# Nanobody substitutions against a Paracoccaceae DUF934 domain-containing protein

Target, a DUF934 domain-containing protein from Paracoccaceae: MTQLITRDGFVAETWPATGHIFDFDAYWLGHDLPEEEPLGVRLDVAQDAADIVPWFERLSLVVIPFASSADGRGFSLARQLRQLGYKGRIRAEGHVLVDQFRAALRVGIDEVEISDDQAARNPEEQWLAVSLSQSYQQRLFAAE

Starting nanobody (VHH), numbered sequentially: EVQLVESGGGLVQAGGSLRLSCVASGITISDDIMAWYRQPPGNERDWVATIFLNNIDYADSVKGRFTVSRDNAKNTLYLQMNSLEPEDTATYYCWDIEDDIWGQGTLVTVSS

Here is the predicted structure of the unmutated complex.
Amino acid sequence: MTQLITRDGFVAETWPATGHIFDFDAYWLGHDLPEEEPLGVRLDVAQDAADIVPWFERLSLVVIPFASSADGRGFSLARQLRQLGYKGRIRAEGHVLVDQFRAALRVGIDEVEISDDQAARNPEEQWLAVSLSQSYQQRLFAAE
Amino acid sequence: EVQLVESGGGLVQAGGSLRLSCVASGITISDDIMAWYRQPPGNERDWVATIFLNNIDYADSVKGRFTVSRDNAKNTLYLQMNSLEPEDTATYYCWDIEDDIWGQGTLVTVSS
Repeated sequence: MTQLITRDGFVAETWPATGHIFDFDAYWLGHDLPEEEPLGVRLDVAQDAADIVPWFERLSLVVIPFASSADGRGFSLARQLRQLGYKGRIRAEGHVLVDQFRAALRVGIDEVEISDDQAARNPEEQWLAVSLSQSYQQRLFAAE
Repeated sequence: EVQLVESGGGLVQAGGSLRLSCVASGITISDDIMAWYRQPPGNERDWVATIFLNNIDYADSVKGRFTVSRDNAKNTLYLQMNSLEPEDTATYYCWDIEDDIWGQGTLVTVSS
């Protein structure tokens, strides 16, 4: 079992049980997009975000797997998707620490999927405490 | 004004070393996810390294040769580049991913 955490705390999964999340790979370059709705895609952190642009109007969910908490490429990918104009949901899946949650939200990730074991170790209030933006204070304190 | 300013680039022979600096002003970068990217002439920007808190991740092509560090007192991010090769020739950029701010870049040229 897993738990989704958003800016608003722990939330229920809304992706339909019958829905499909396609693994993106070279096959989809130059082929028609899948017909399924809602349409989701799972990316590798090394994926060129520009390759996903043809999917943007159809996509309801992008999943970015984090194989380890040291892998910063997932944050870069999320930011790049937003810069290219993706407006749908972005989910981080896997090894995201509580103290990384603010950065995840700021780069445009909407939700993090954590294991039940991690939810037990890091309850909702810890995620909510770090989700408060410190950008305003960072800008004020960094003013020269 | 919020700025990232890279410095330390230049011409170096293969096998040499350089240390790049990225000085931030207008923001504090100590808690931000930061990255180094490079753009070889005529090519796209390539990821070099990412740092967030105590976690640092490197592209395979630079592991063991490049080291990222941060000096919070100086609000500065560093890239120590050792054992430089001609394929490391590029303009190097620092990026504050959380605030989406790029530096202007510093050119590194590695001659054979």

None of these nanobodies was made or assayed, so all structures and effects on binding are computed predictions.

## The CDR1 and CDR2 loops

Combining p.Gly26Leu in CDR1 with p.Leu53Ala in CDR2 was predicted to be damaging relative to the starting design, the initial reference. Neither nanobody could be placed reliably on the target, so contacts offered no explanation.

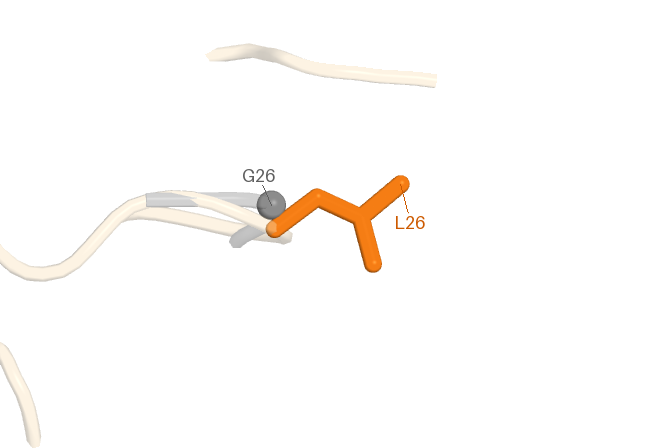
Position 26 in p.Gly26Leu, with the old binder overlaid on the new pose and no target residue near enough to draw (close-ups show old side chains gray, new ones orange and target residues blue). These views use one predicted model apiece and draw its polar contacts as dashes; the description keeps to bonds found in a majority of the models.

The substitutions p.Ile27Tyr and p.Phe52Gly were predicted to be advantageous, and this variant became the reference. A credible pose emerged, in which Tyr27 made no lasting contact and Gly52 grazed target Asp71. Removing the bulky phenylalanine may have let CDR2 settle against the target.

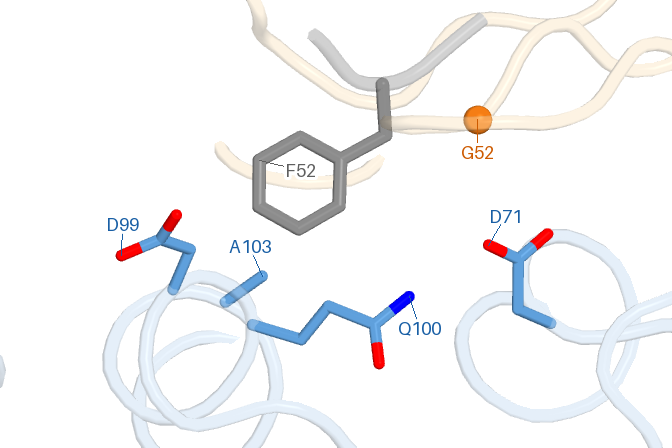
The p.Phe52Gly site with target Asp71, Asp99, Gln100 and Ala103.

A variant carrying p.Thr50Leu and p.Asn55Ala was predicted to be damaging. In the reference, Thr50 rested against target Gly72, and Asn55 hydrogen-bonded to the target backbone at Ser68 and Ser69. Alanine's side chain cannot form such bonds, and leucine may have crowded the site; the pose became uncertain.

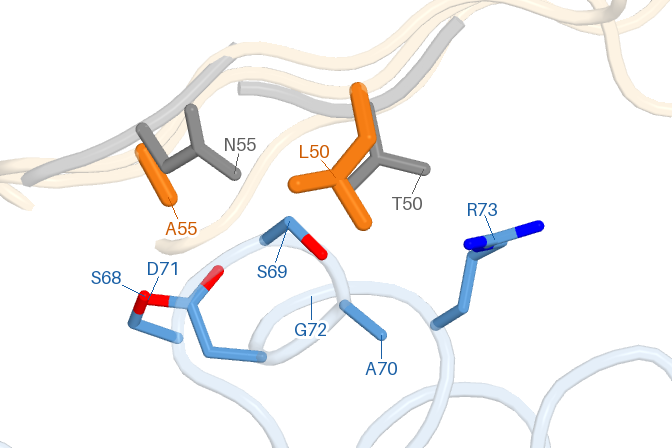
The p.Thr50Leu and p.Asn55Ala variant overlaid on the earlier pose, beside target Ser68 to Arg73.

Together, p.Ile29His and p.Gly52Lys were predicted to be severely damaging. Ile29 had made no consistent contact, whereas Gly52 lay at the target surface. A long, charged lysine may have been hard to accommodate there, and no reliable pose remained.

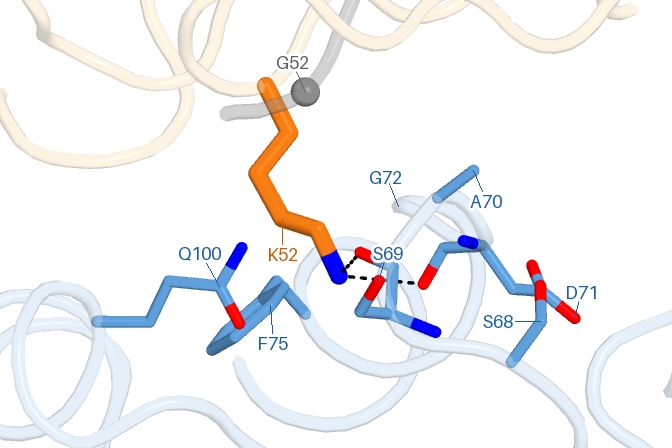
The p.Gly52Lys site with target Asp71, Phe75, Gln100 and nearby residues.

Pairing the reversion p.Tyr27Ile with p.Thr50Asn was predicted to be damaging. Tyr27 had no stable partner to lose, but Thr50 had lain against target Gly72. The pose was again unresolved, possibly because threonine's compact, branched shape suited that spot better than either leucine or asparagine.

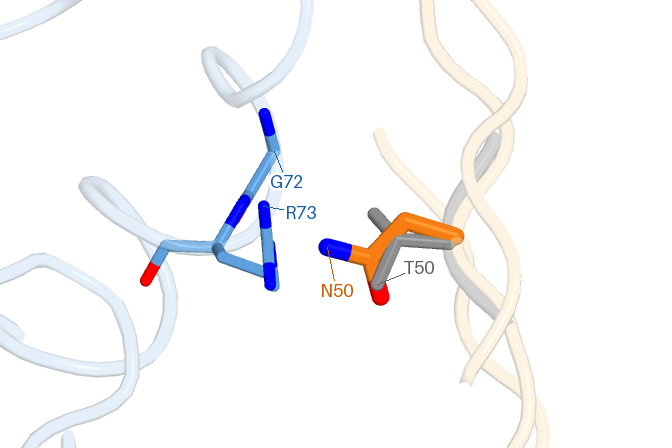
The p.Thr50Asn variant overlaid on the earlier pose, with target Gly72 and Arg73.

## The CDR3 and CDR1 contacts

In CDR3, p.Glu98Tyr with p.Asp100Asn was predicted to be highly damaging. Glu98 had formed salt bridges with target Arg102 and Arg106, while Asp100 lay against target Arg79 and hydrogen-bonded to Gln83. Removing negative charge opposite these arginines plausibly explained why the nanobody no longer docked convincingly.

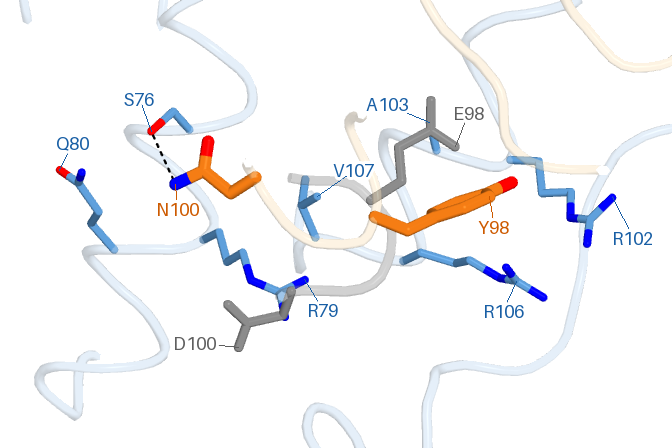
The p.Glu98Tyr and p.Asp100Asn sites with target Arg79, Arg102, Arg106 and neighbors.

When p.Glu98Tyr was combined with p.Tyr27Ile, the pair was also predicted to be highly damaging. The pose was lost even with Asp100 intact. This pointed toward the salt bridges of Glu98, although that substitution was never examined alone.

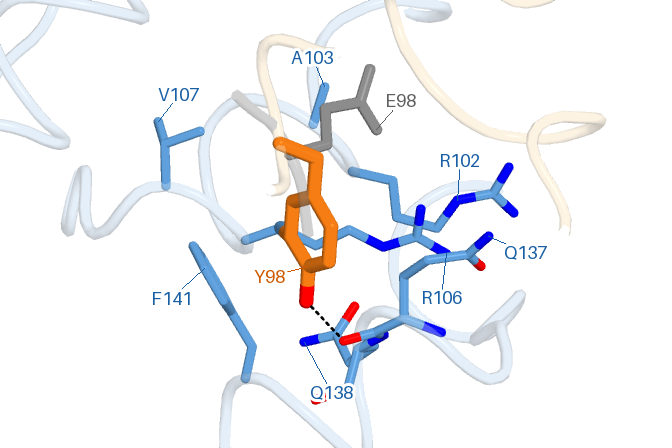
The p.Glu98Tyr site with target Arg102, Ala103, Arg106 and surrounding residues.

Three CDR1 substitutions, p.Gly26Met, p.Asp32Gln and p.Ile33Val, were jointly predicted to be advantageous and entered the reference. The pose shifted. Position 26 went from brushing target Ala142 and Ala143 to a backbone hydrogen bond with Phe141. Position 32 exchanged a salt bridge with target Arg102 for a hydrogen bond to Arg139, and position 33 moved from target Gly72 and Phe75 to Ala103.

Nanobody Thr28 and Asp31 also gained backbone hydrogen bonds, while Thr50, Ile97 and Glu98 gave up some contacts. The benefit may have come from this overall reseating and could not be assigned to one residue.

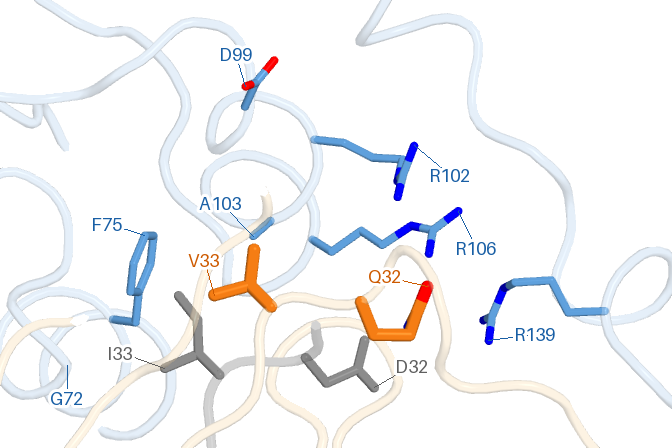
The p.Asp32Gln and p.Ile33Val sites with target Phe75, Arg102, Ala103, Arg139 and neighbors.

## CDR2 and its surroundings

The CDR2 pair p.Gly52Leu and p.Asp57Leu was predicted to be strongly advantageous, giving a new reference. Gly52 had by then lost regular contact, whereas Leu52 nestled against target Phe75 and Gln100. Leu57 stayed against target Ala70 but gave up the aspartate's hydrogen bonds to Ser68 and the Ala70 backbone.

Nanobody Gln32 gained a hydrogen bond to target Arg106, and Val33 and Ile97 gained packing against target Val107 and Arg79, respectively. Burying more nonpolar surface probably outweighed the lost hydrogen bonds, which included some from nanobody Thr28, Tyr37 and Thr50.

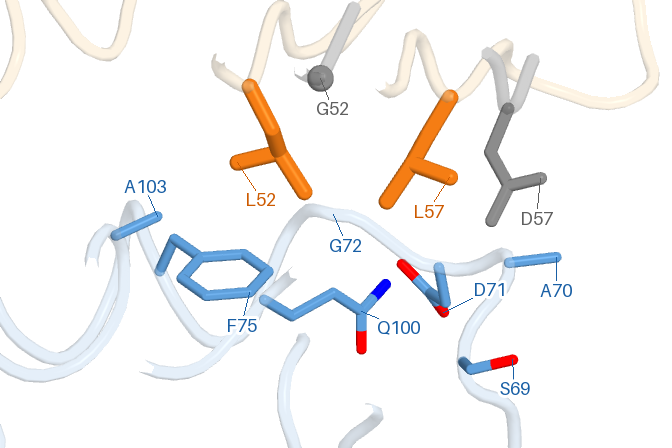
The p.Gly52Leu and p.Asp57Leu sites with target Ala70, Phe75, Gln100 and adjacent residues.

The combination of p.Ser30Ala, p.Asn54Ser and p.Asn55Ser was predicted to be tolerated, with essentially no change, and was not adopted. Ala30 and Ser54 picked up glancing contacts with target Arg139 and Asp99, respectively. Ser55 lost the asparagine's hydrogen bond to target Gln100, which appeared dispensable in this pose.

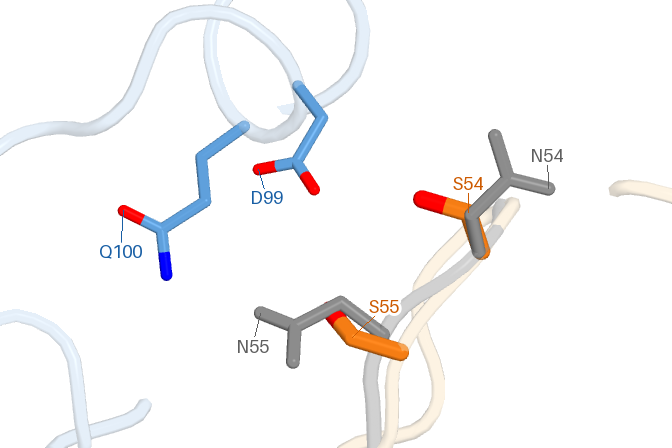
The p.Asn54Ser and p.Asn55Ser sites with target Asp99 and Gln100.

Introducing p.Tyr27Glu and p.Leu53Gln was predicted to be advantageous, and both were retained in the reference. Position 27 still had no regular partner, and Gln53, like the leucine, only skimmed target Arg102. The contacts did not explain the gain, though polar side chains may suit such peripheral positions.

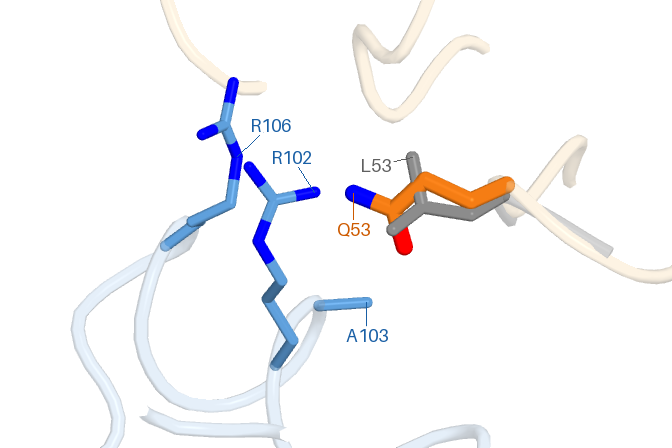
The p.Leu53Gln site with target Arg102, Ala103 and Arg106.

With p.Tyr58Phe in CDR2 and p.Ile97Thr in CDR3, the change was predicted to be severely damaging. Position 58 kept its marginal contact with target Ala70. Thr97 preserved the backbone hydrogen bond to target Arg79 but lost isoleucine's packing against Arg79 and Val107, making the smaller, more polar side chain the likelier cause.

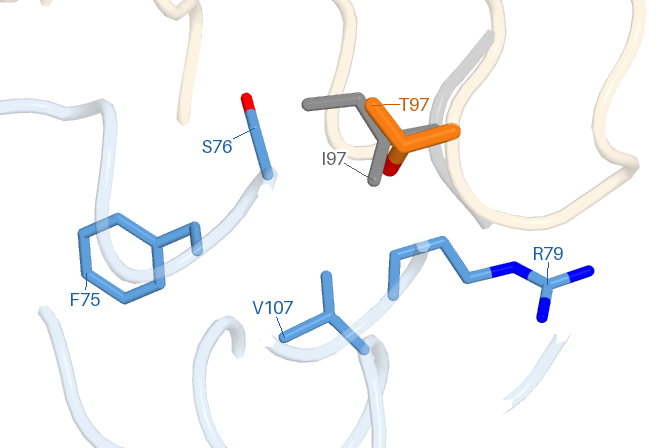
The p.Ile97Thr site with target Phe75, Ser76, Arg79 and Val107.

The variant with p.Asn55His and p.Tyr58Arg was predicted to be tolerated, leaving the reference in place. His55 leaned on target Asp99, where the asparagine had only brushed Gln100, and Arg58 touched target Ala70 as lightly as tyrosine had. Both positions seemed to have room for different chemistry.

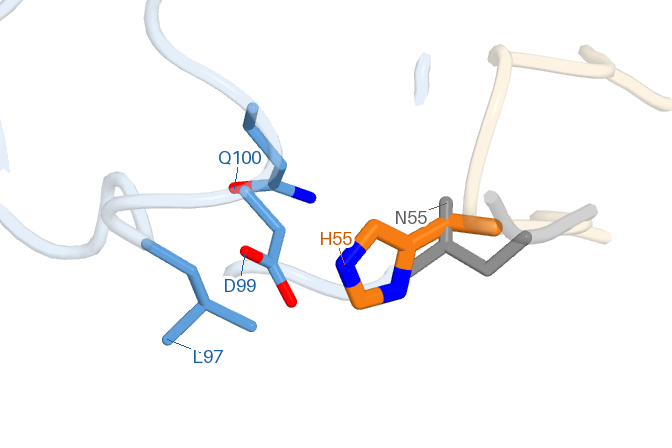
The p.Asn55His site with target Leu97, Asp99 and Gln100.

## The helix-facing residues of CDR2 and CDR3

Substituting p.Leu52Phe together with p.Glu98Leu was predicted to be highly damaging. Leu52 had fitted against target Phe75 and Gln100, and Glu98 had formed a salt bridge with target Arg106. Added bulk, lost charge or both could have accounted for the absence of a dependable pose.

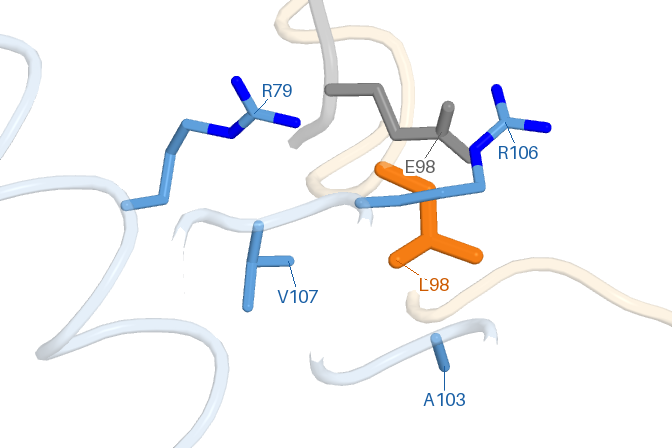
The p.Glu98Leu site with target Arg79, Ala103, Arg106 and Val107.

Alongside p.Tyr58Ile, p.Leu52Phe was again predicted to be highly damaging. Phe52 kept the contacts with target Phe75 and Gln100 and added Ala103, while Ile58 still grazed target Ala70, so lost contacts were not the explanation. The ring may have fitted less comfortably than leucine, although an effect of Ile58 could not be excluded.

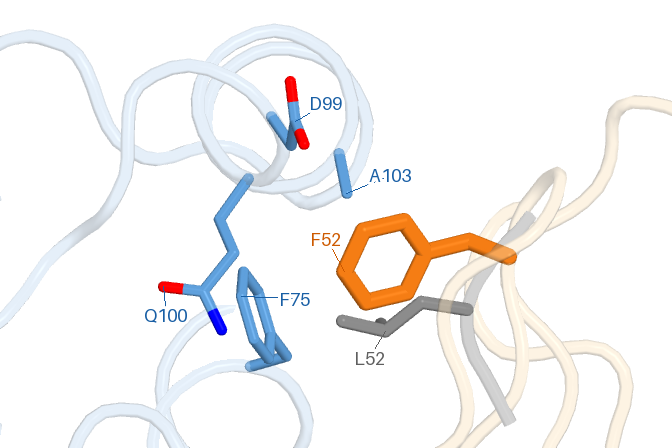
The p.Leu52Phe site with target Phe75, Asp99, Gln100 and Ala103.

The CDR3 substitutions p.Trp95Ile and p.Ile97Lys were predicted to be severely damaging. Trp95 had covered target Ser76, Arg79 and Gln80, and Ile97 had lain against target Arg79 and Val107. The pose became unreliable, perhaps because isoleucine could not replace the broad indole ring and lysine brought positive charge beside an arginine.

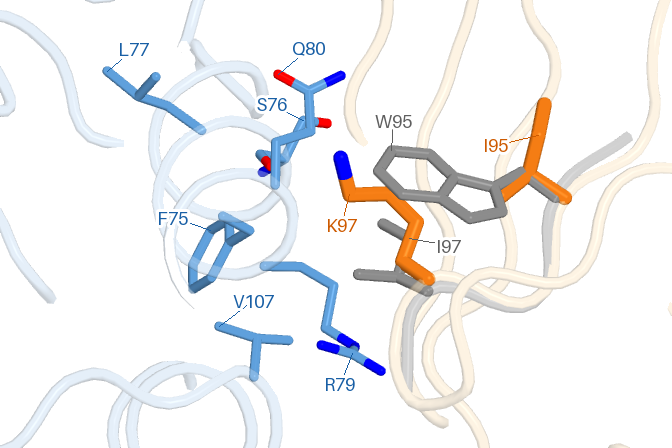
The p.Trp95Ile and p.Ile97Lys variant overlaid on the earlier pose, with target Ser76, Arg79, Gln80, Val107 and neighbors.

For p.Leu52Lys with p.Asp100Gly, the effect was likewise predicted to be severely damaging, and no trustworthy pose was found. Lysine put a charge where Leu52 had met target Phe75. Glycine removed the side chain that had rested on target Arg79 and Gln83 and hydrogen-bonded to the latter. Either change could have been responsible.

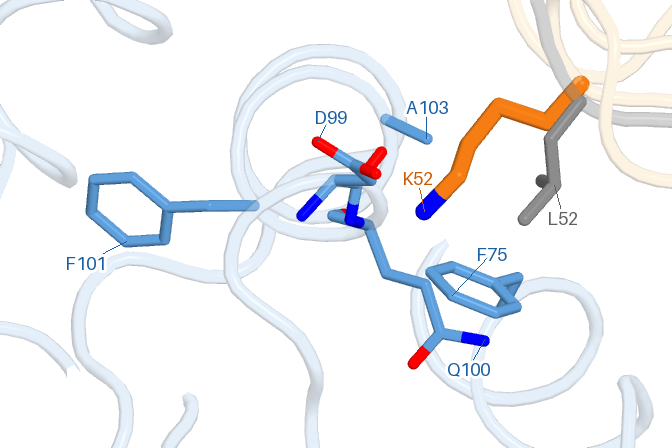
The p.Leu52Lys variant overlaid on the earlier pose, with target Phe75, Gln100 and nearby residues.

## The interface as a whole

The best design carried p.Gly26Met, p.Ile27Glu, p.Asp32Gln, p.Ile33Val, p.Phe52Leu, p.Leu53Gln and p.Asp57Leu. It was predicted to be far better than the starting nanobody, and its interface was modelled with confidence.

Its sequence was: EVQLVESGGGLVQAGGSLRLSCVASMETISDQVMAWYRQPPGNERDWVATILQNNILYADSVKGRFTVSRDNAKNTLYLQMNSLEPEDTATYYCWDIEDDIWGQGTLVTVSS

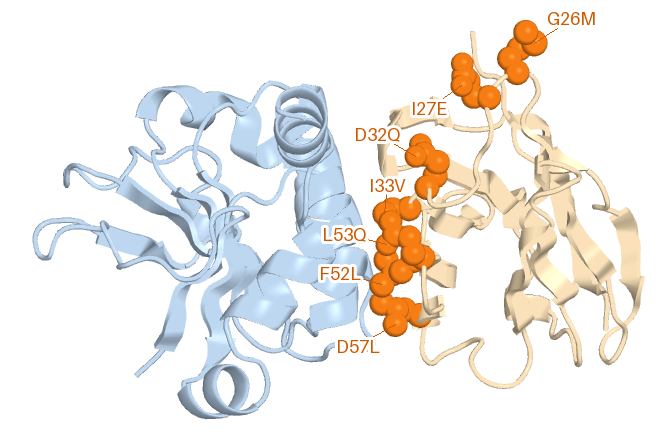
The whole final complex, with the target pale blue, the nanobody pale orange and side chains differing from the start as orange spheres.

The predictions favored aliphatic nanobody side chains on the target's nonpolar patches: Leu52 against Phe75, Val33 against Ala103 and Val107, Ile97 against Val107 and the stem of Arg79, and Leu57 against the loop residue Ala70. Nanobody Trp95 supplied a broad aromatic surface over target Ser76, Arg79 and Gln80. In the unvaried framework, Trp47 covered target Asp71 to Arg73, and Tyr37 hydrogen-bonded to target Ser76.

Opposite the target's arginine-rich helices, the predictions favored acidic and polar nanobody residues. Glu98 and Gln32 engaged target Arg106, while Asp100 met target Arg79 and Gln83. Peripheral nanobody positions 30, 54 and 55 appeared permissive, and polar residues suited 27 and 53.

Because substitutions were always made in groups, the case against any single one remained an inference. On that basis, the predictions favored avoiding lysine or phenylalanine at nanobody position 52, polar or positive residues at 97, loss of the ring at 95, and loss of negative charge at 98 or 100.